# Mutating a nanobody against a DUF1659 domain-containing protein

The target was a DUF1659 domain-containing protein from Clostridiaceae.

Target sequence: MPVNVTPLDSKLKITFSLGTDSNGKEMTQVKTYTGIKASAADEDVYSIADILTSLQSNDVIRVGRLDEKEMTQA

Starting nanobody, numbered sequentially rather than by an antibody scheme: QVQLVESGGGLVQPGGSLRLSCAASGFTFSKIHMTWVRQAPGKGPEWIAVILKNGVDNRTDSTKGRFTISRDNAKNTLYLQMTSLKPEDTALYYCAKFDKRRKRLDYRGPGTQVTVSS

Structure prediction before any mutation:
Amino acid sequence: MPVNVTPLDSKLKITFSLGTDSNGKEMTQVKTYTGIKASAADEDVYSIADILTSLQSNDVIRVGRLDEKEMTQA
Amino acid sequence: QVQLVESGGGLVQPGGSLRLSCAASGFTFSKIHMTWVRQAPGKGPEWIAVILKNGVDNRTDSTKGRFTISRDNAKNTLYLQMTSLKPEDTALYYCAKFDKRRKRLDYRGPGTQVTVSS
């Protein structure tokens, strides 16, 4: 049976630094932005991240992209 | 000289609709990513939506399904279509261009006031 693969919407994940705690450990926050089209180029997704991060003052540790695929049997 | 002029705001009842416009001049609009940001009294700025120069867009989750960002590069105009308005949408709405070199939003207009009240 052939398997159909359908890309689902991607998510943009941005990890921010919230500074360090009293023990010197870095505190972080992850924000996830949904609704990124699977066909969006990585360059465009990164441009969205640049715009979103420009609206706040915490340092950006990481920008990531999560892609998801649905698999079904024909 | 770079200018951004917002319009289309007003007083509207909950559940109503408004279309905001942002007329741009003094730069090559078609090469610039654009955003809508709002600010309610006593609160920091909140991004609403972004649209890249190639038309790729995204919106904040709180307005998902209610607000649509679009652009008309021939008219150098950015739009925000707002539906199902709620009192919490009351704010001063600004458009901004993204300064890629500085990685900052550049606000040049006075904003347009949206007031949603019963």

All structures and binding outcomes here were computed, and none was measured.

## Trial 1: asparagine 54 to serine

Swapping asparagine 54 to serine left the nanobody an equally good binder in the prediction. Both side chains hydrogen-bonded from CDR2 to the target's Asp44, so the shorter hydroxyl apparently did the amide's job. The starting design remained the running best.

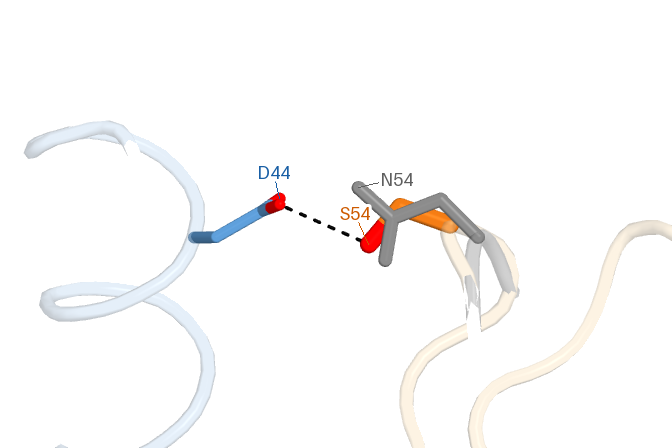
Asparagine 54 to serine, with the old side chain in gray, the new one in orange and the target's Asp44 in blue. Throughout, dashed lines are the polar contacts of just the one model drawn; some don't hold up in repeat predictions, and the text doesn't count them.

## Trial 2: threonine 35 to phenylalanine

According to the prediction, the threonine 35 to phenylalanine variant bound about as well as the running best. In CDR1, threonine had only grazed the target's Ile51, whereas the ring lay against target Ile51, Leu52 and Leu55. The binder's Val50, Leu52 and Phe98 each lost some packing, which may have cancelled the gain. Thr35 stayed.

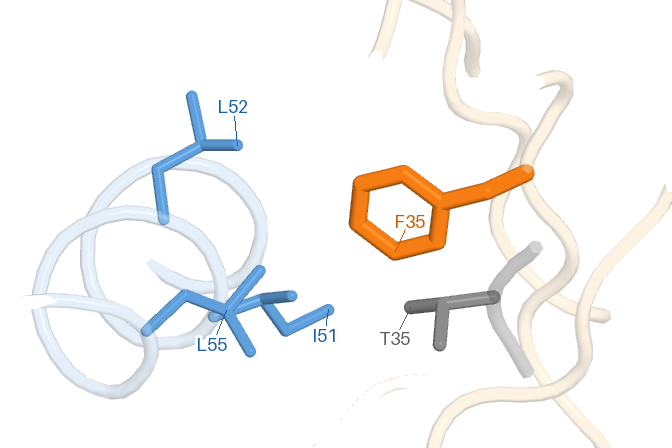
Threonine 35 to phenylalanine, with the target's Ile51, Leu52 and Leu55.

## Trial 3: leucine 52 to threonine

The leucine 52 to threonine variant was a keeper, predicted to bind far better. The CDR2 leucine had rested against the target's Asp44, Ser47 and Ile48. Threonine still met Asp44 and Ile48 and added a hydrogen bond to Asp44, whose carboxylate probably suited a small hydroxyl better than a hydrocarbon.

Nearby, the binder's Asn54 settled against Asp44, while its Asn58 gained contact with target Ile48 and a hydrogen bond to the backbone of target Thr34. This design became the running best.

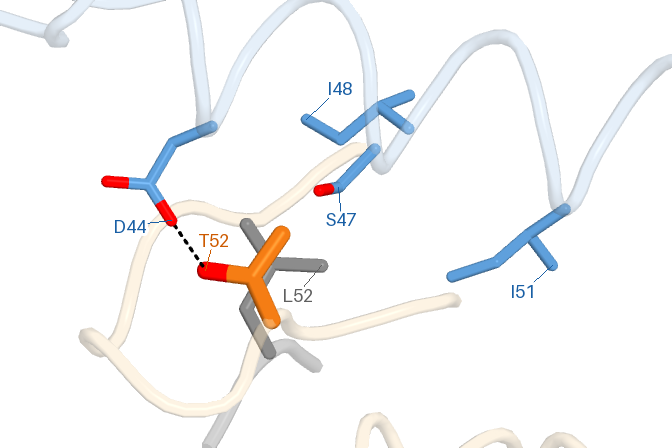
Leucine 52 to threonine, with the target's Asp44, Ser47, Ile48 and Ile51.

## Trial 4: valine 56 to methionine

Next came valine 56 to methionine, which badly hurt predicted binding. Valine in CDR2 had touched the target's Ala40, Asp44 and Ile48, and methionine reached its Ile36 and Val45 as well. However, the binder's Thr52 lost its hydrogen bond and packing with Asp44, suggesting that the longer chain disturbed a more valuable interaction. Val56 stayed.

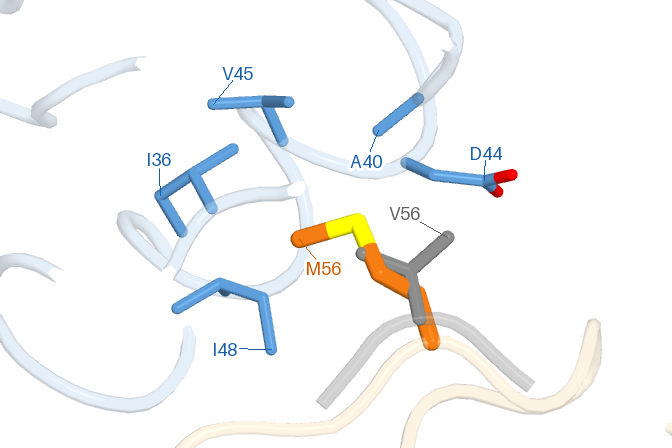
Valine 56 to methionine, with the target's Ile36, Ala40, Asp44, Val45 and Ile48.

## Trial 5: phenylalanine 98 to aspartate

Predicted affinity for phenylalanine 98 to aspartate showed a steep decline from the running best. The CDR3 ring had covered the target's Asp50, Ile51 and Ser54, but aspartate scarcely reached Ile51. The binder's Lys103 also lost its salt bridge to Asp50, although its Asn58 gained contact with target Ile36. Lost packing and a negative charge near Asp50 were both plausible costs.

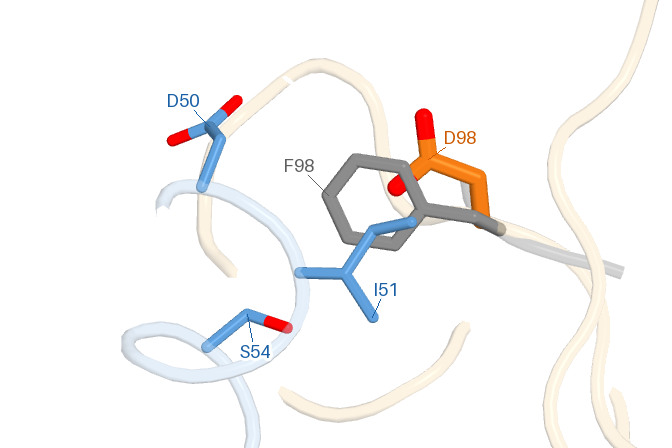
Phenylalanine 98 to aspartate, with the target's Asp50, Ile51 and Ser54.

## Trial 6: phenylalanine 98 to leucine

Changing phenylalanine 98 to leucine left a much weaker predicted binder. Leucine held on to the target's Ile51 but gave up Asp50 and Ser54. Hydrophobic character alone seemed insufficient without the breadth of a ring across this helix, and Phe98 was retained.

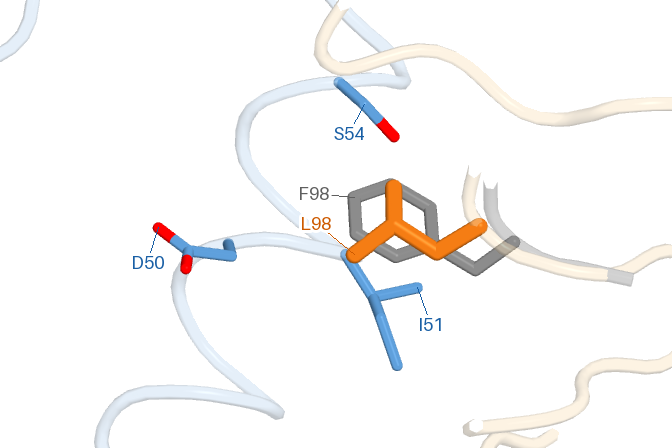
Phenylalanine 98 to leucine, with the target's Asp50, Ile51 and Ser54.

## Trial 7: threonine 52 to glutamate

By the prediction, the threonine 52 to glutamate variant bound far worse than the running best. Threonine had hydrogen-bonded to the target's Asp44 and touched its Ile48. The variant could not be placed reliably on the target, so its contacts were unknown, though a longer, acidic side chain beside Asp44 was a likely cause. Thr52 stayed.

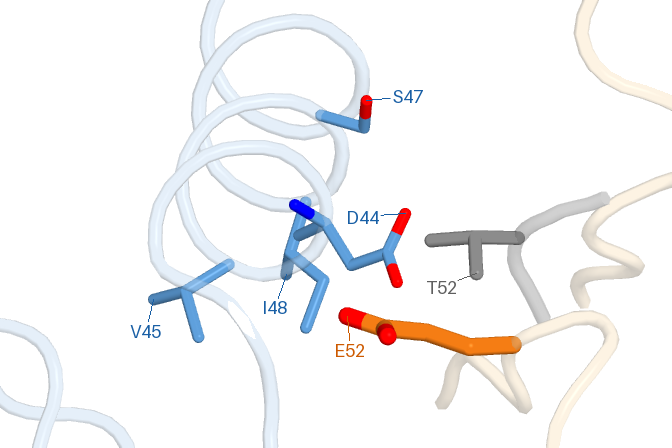
Threonine 52 to glutamate, with the target's Asp44, Val45, Ser47 and Ile48.

## Trial 8: lysine 103 to asparagine

The lysine 103 to asparagine variant brought no real gain or loss in predicted binding. This CDR3 position exchanged a salt bridge with the target's Asp50 for contact with target Ser54. The binder's Lys100 picked up a bridge to Asp50, possibly compensating. The mutation was not kept.

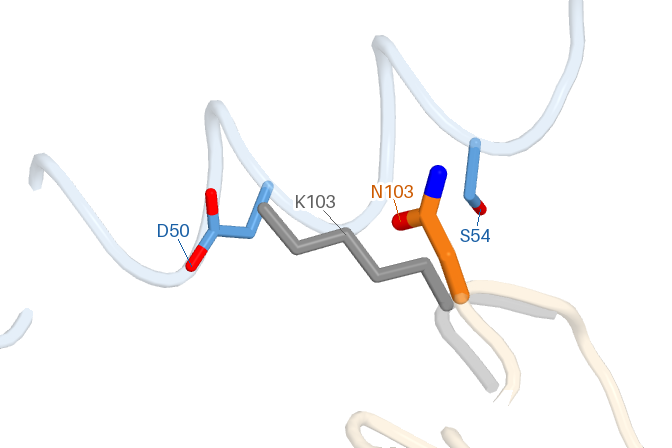
Lysine 103 to asparagine, with the target's Asp50 and Ser54.

## Trial 9: lysine 103 to glutamine

As for lysine 103 to glutamine, it hardly changed predicted binding. Glutamine only brushed the target's Asp50 and Ser54, and no replacement salt bridge appeared. The original bridge therefore seemed dispensable even without help from the binder's Lys100. The running best stood.

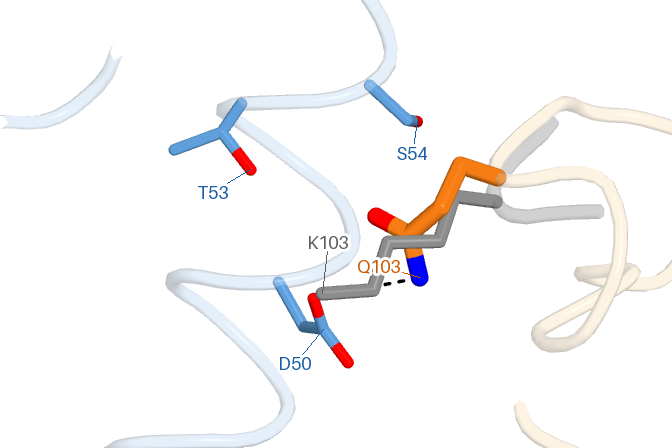
Lysine 103 to glutamine, with the target's Asp50, Thr53 and Ser54.

## Trial 10: asparagine 54 to leucine

Computed affinity for asparagine 54 to leucine fell far below the running best. Asparagine had sat against the target's Asp44 and hydrogen-bonded to it. No trustworthy bound arrangement emerged for the variant, but leucine's side chain could not have made that bond, which may explain the decline. Asn54 stayed.

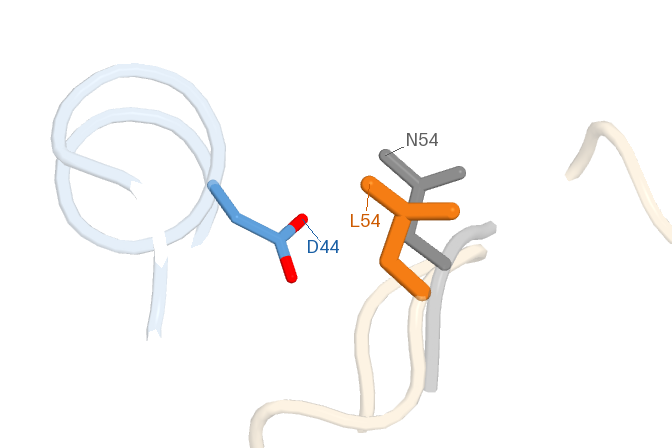
Asparagine 54 to leucine, with the target's Asp44.

## Trial 11: lysine 103 to leucine

Switching lysine 103 to leucine left a binder predicted to be about equally good. The salt bridge to the target's Asp50 gave way to a glancing contact with its Ser54. Even a nonpolar residue was tolerated, again suggesting that this position contributed little. Lys103 remained.

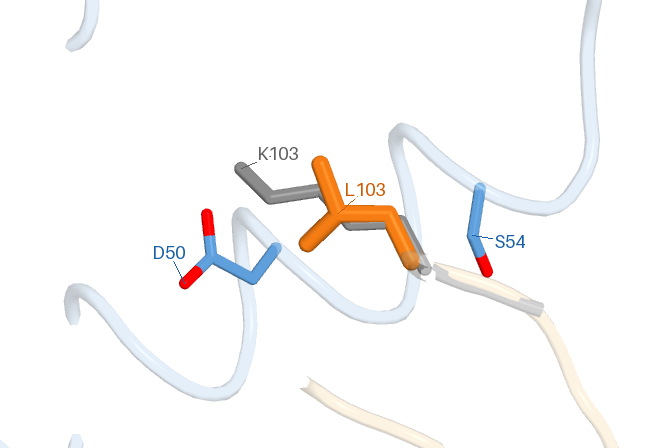
Lysine 103 to leucine, with the target's Asp50 and Ser54.

## Trial 12: asparagine 54 to tyrosine

The prediction had the asparagine 54 to tyrosine variant binding far worse than the running best. Tyrosine leaned on the target's Asp44 without the former hydrogen bond, and the binder's Asn58 lost its packing with target Ile48. Unlike serine, tyrosine probably held its hydroxyl too far out to serve Asp44. It was dropped.

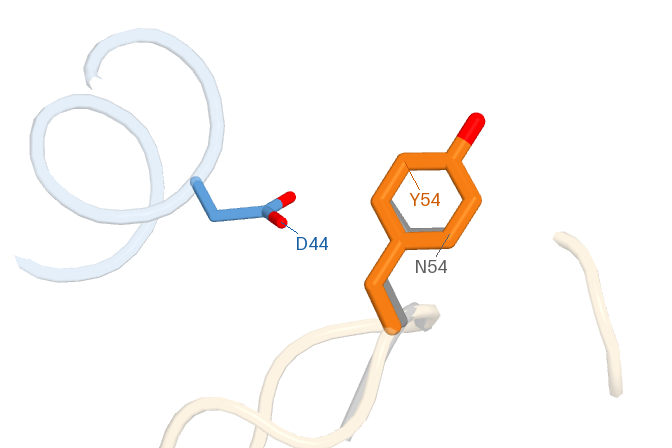
Asparagine 54 to tyrosine, with the target's Asp44.

## Trial 13: aspartate 57 to threonine

The aspartate 57 to threonine variant was one to keep, with better predicted binding. The CDR2 aspartate had skimmed the target's Ile48, and threonine made similarly faint contact with target Gly35 and Ile48. The binder's Lys64 actually lost a hydrogen bond to target Thr34, so the contacts did not explain the gain. Thr57 joined Thr52 in the running best.

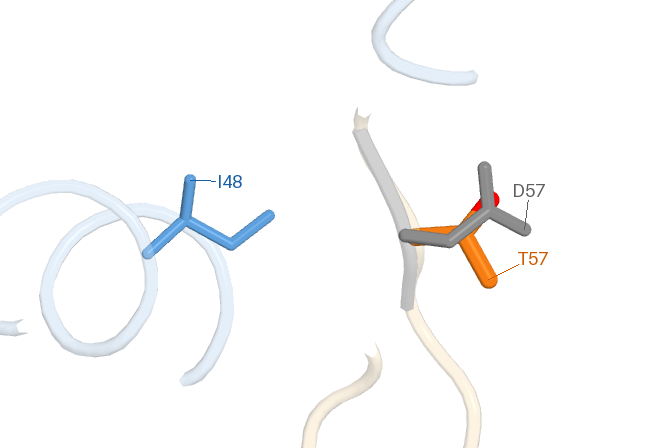
Aspartate 57 to threonine, with the target's Ile48.

## Trial 14: lysine 31 to asparagine

Then came lysine 31 to asparagine, which left predicted binding essentially unchanged. Neither residue made lasting contact with the target from this CDR1 position, consistent with a site outside the interface. The mutation was not carried forward.

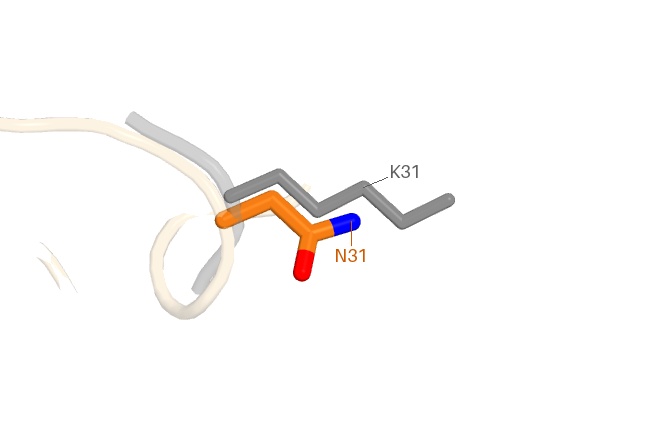
Lysine 31 to asparagine, with no target residue near enough to be drawn.

## Trial 15: lysine 103 to serine

Modelled affinity for lysine 103 to serine showed no real departure from the running best. Serine lost the salt bridge to the target's Asp50 and only grazed its Ser54. As with asparagine here, the binder's Lys100 paired with Asp50 instead. Lys103 stayed.

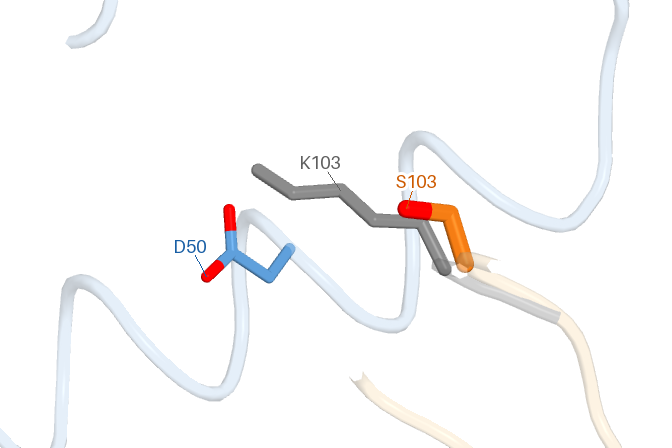
Lysine 103 to serine, with the target's Asp50.

## Trial 16: asparagine 54 to methionine

Swapping asparagine 54 to methionine left a far weaker binder in the prediction. Methionine touched the target's Asp44 without hydrogen-bonding, and the binder's Thr52 lost its packing there. The binder's Val56 and Asn58 gained contact with target Ile48 and Ile36, respectively, but apparently could not offset the missing bond. Asn54 was retained.

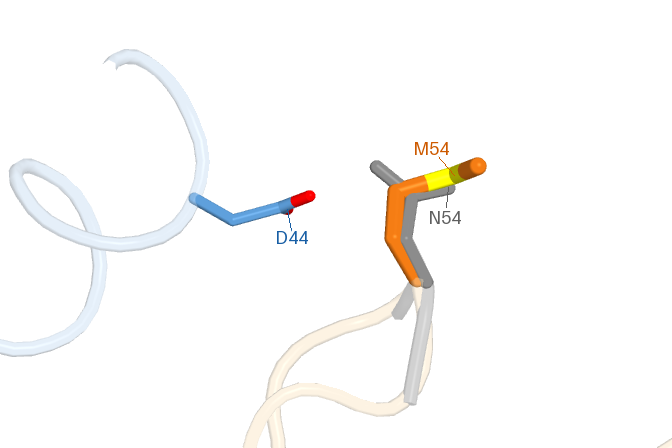
Asparagine 54 to methionine, with the target's Asp44.

## Trial 17: phenylalanine 98 to tyrosine

According to the prediction, the phenylalanine 98 to tyrosine variant bound much like the running best. Both rings lay against the target's Asp50 and Ile51, and tyrosine added a hydrogen bond to Asp50. The ring seemed to be what mattered, with the new bond perhaps only repaying the cost of displacing water. Phe98 stayed.

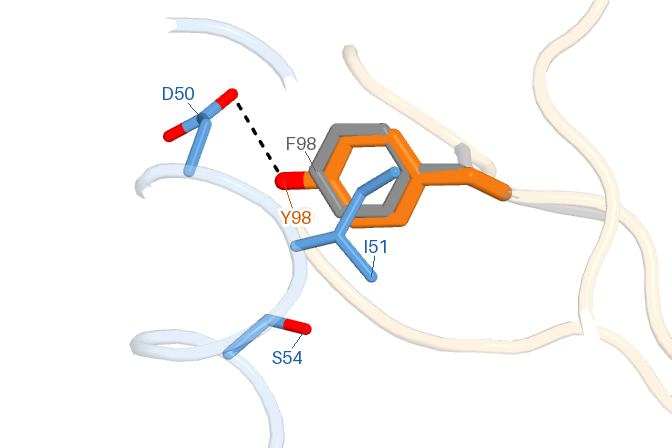
Phenylalanine 98 to tyrosine, with the target's Asp50, Ile51 and Ser54.

## Trial 18: asparagine 58 to leucine

The asparagine 58 to leucine variant was a keeper, computed to bind better. This CDR2 position gave up its hydrogen bond to the backbone of the target's Thr34, kept contact with target Ile48 and gained target Tyr33. Covering those largely nonpolar side chains was probably worth more than the bond. Leu58 entered the running best.

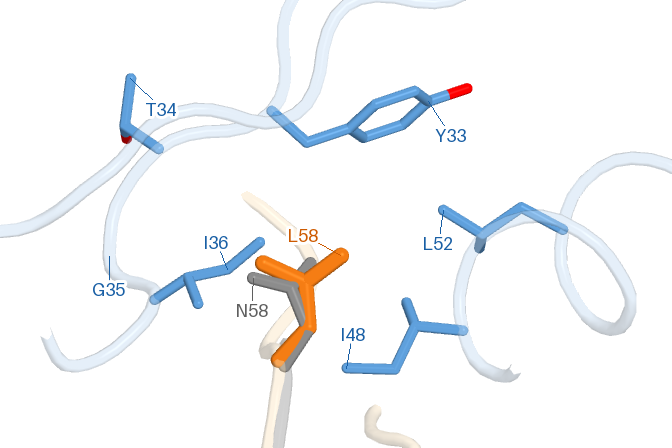
Asparagine 58 to leucine, with target residues including Tyr33, Thr34 and Ile48.

## Trial 19: leucine 58 to valine

As for leucine 58 to valine, it hurt predicted binding. Valine kept leucine's contacts with the target's Tyr33 and Ile48 and added target Ile36, so the contacts alone did not account for the decline. Its shorter, beta-branched shape may have fitted less snugly. Leu58 stayed.

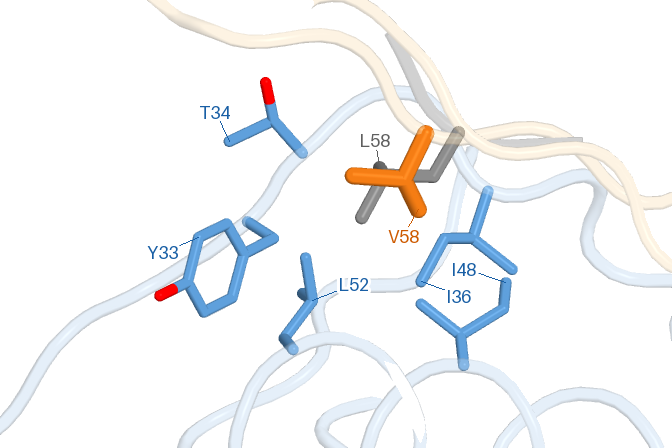
Leucine 58 to valine, with target residues including Tyr33, Ile36 and Ile48.

## The overall best design

The best design combined leucine 52 to threonine, aspartate 57 to threonine and asparagine 58 to leucine, all in CDR2. It was predicted to bind far better than the starting nanobody, with a confidently modelled interface.

Final sequence: QVQLVESGGGLVQPGGSLRLSCAASGFTFSKIHMTWVRQAPGKGPEWIAVITKNGVTLRTDSTKGRFTISRDNAKNTLYLQMTSLKPEDTALYYCAKFDKRRKRLDYRGPGTQVTVSS

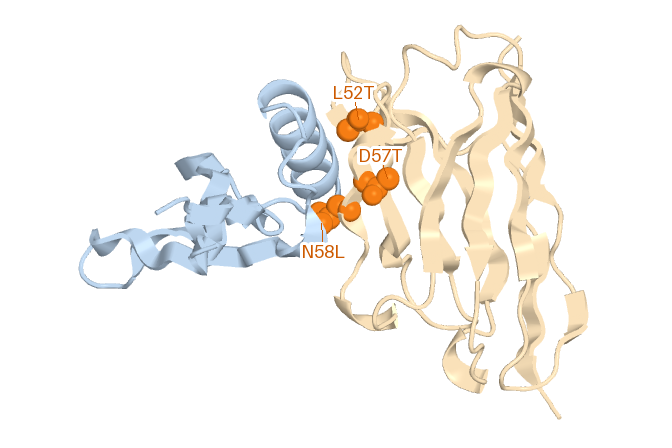
The whole final complex, with the target in pale blue, the binder in pale orange and the side chains that differ from the start as orange spheres.

## What this target wants from a binder

The predictions favored compact hydrogen-bond donors facing the target's Asp44: threonine at binder position 52, and asparagine or serine at 54. Beside them they preferred valine to methionine at 56, and leucine at 58 against target Tyr33 and Ile48. Threonine beat aspartate at binder position 57 for unclear reasons. Position 98 called for an aromatic ring, phenylalanine or tyrosine, over target Asp50 and Ile51, whereas 103 tolerated every replacement tried.

The binder's His33, Trp47, Val50 and Leu105 completed the interface, largely against the target's helical Ile48, Ile51, Leu52 and Leu55, with His33 also hydrogen-bonding to target Ser47. These binder positions were never varied, so their preferences remained untested.

The predictions argued against acidic residues at binder positions 52 and 98, leucine at either of them, and bulky replacements at 54 or 56. Touching more of the target was not enough in itself, and every variant that lost a hydrogen bond to target Asp44 was predicted to bind far worse.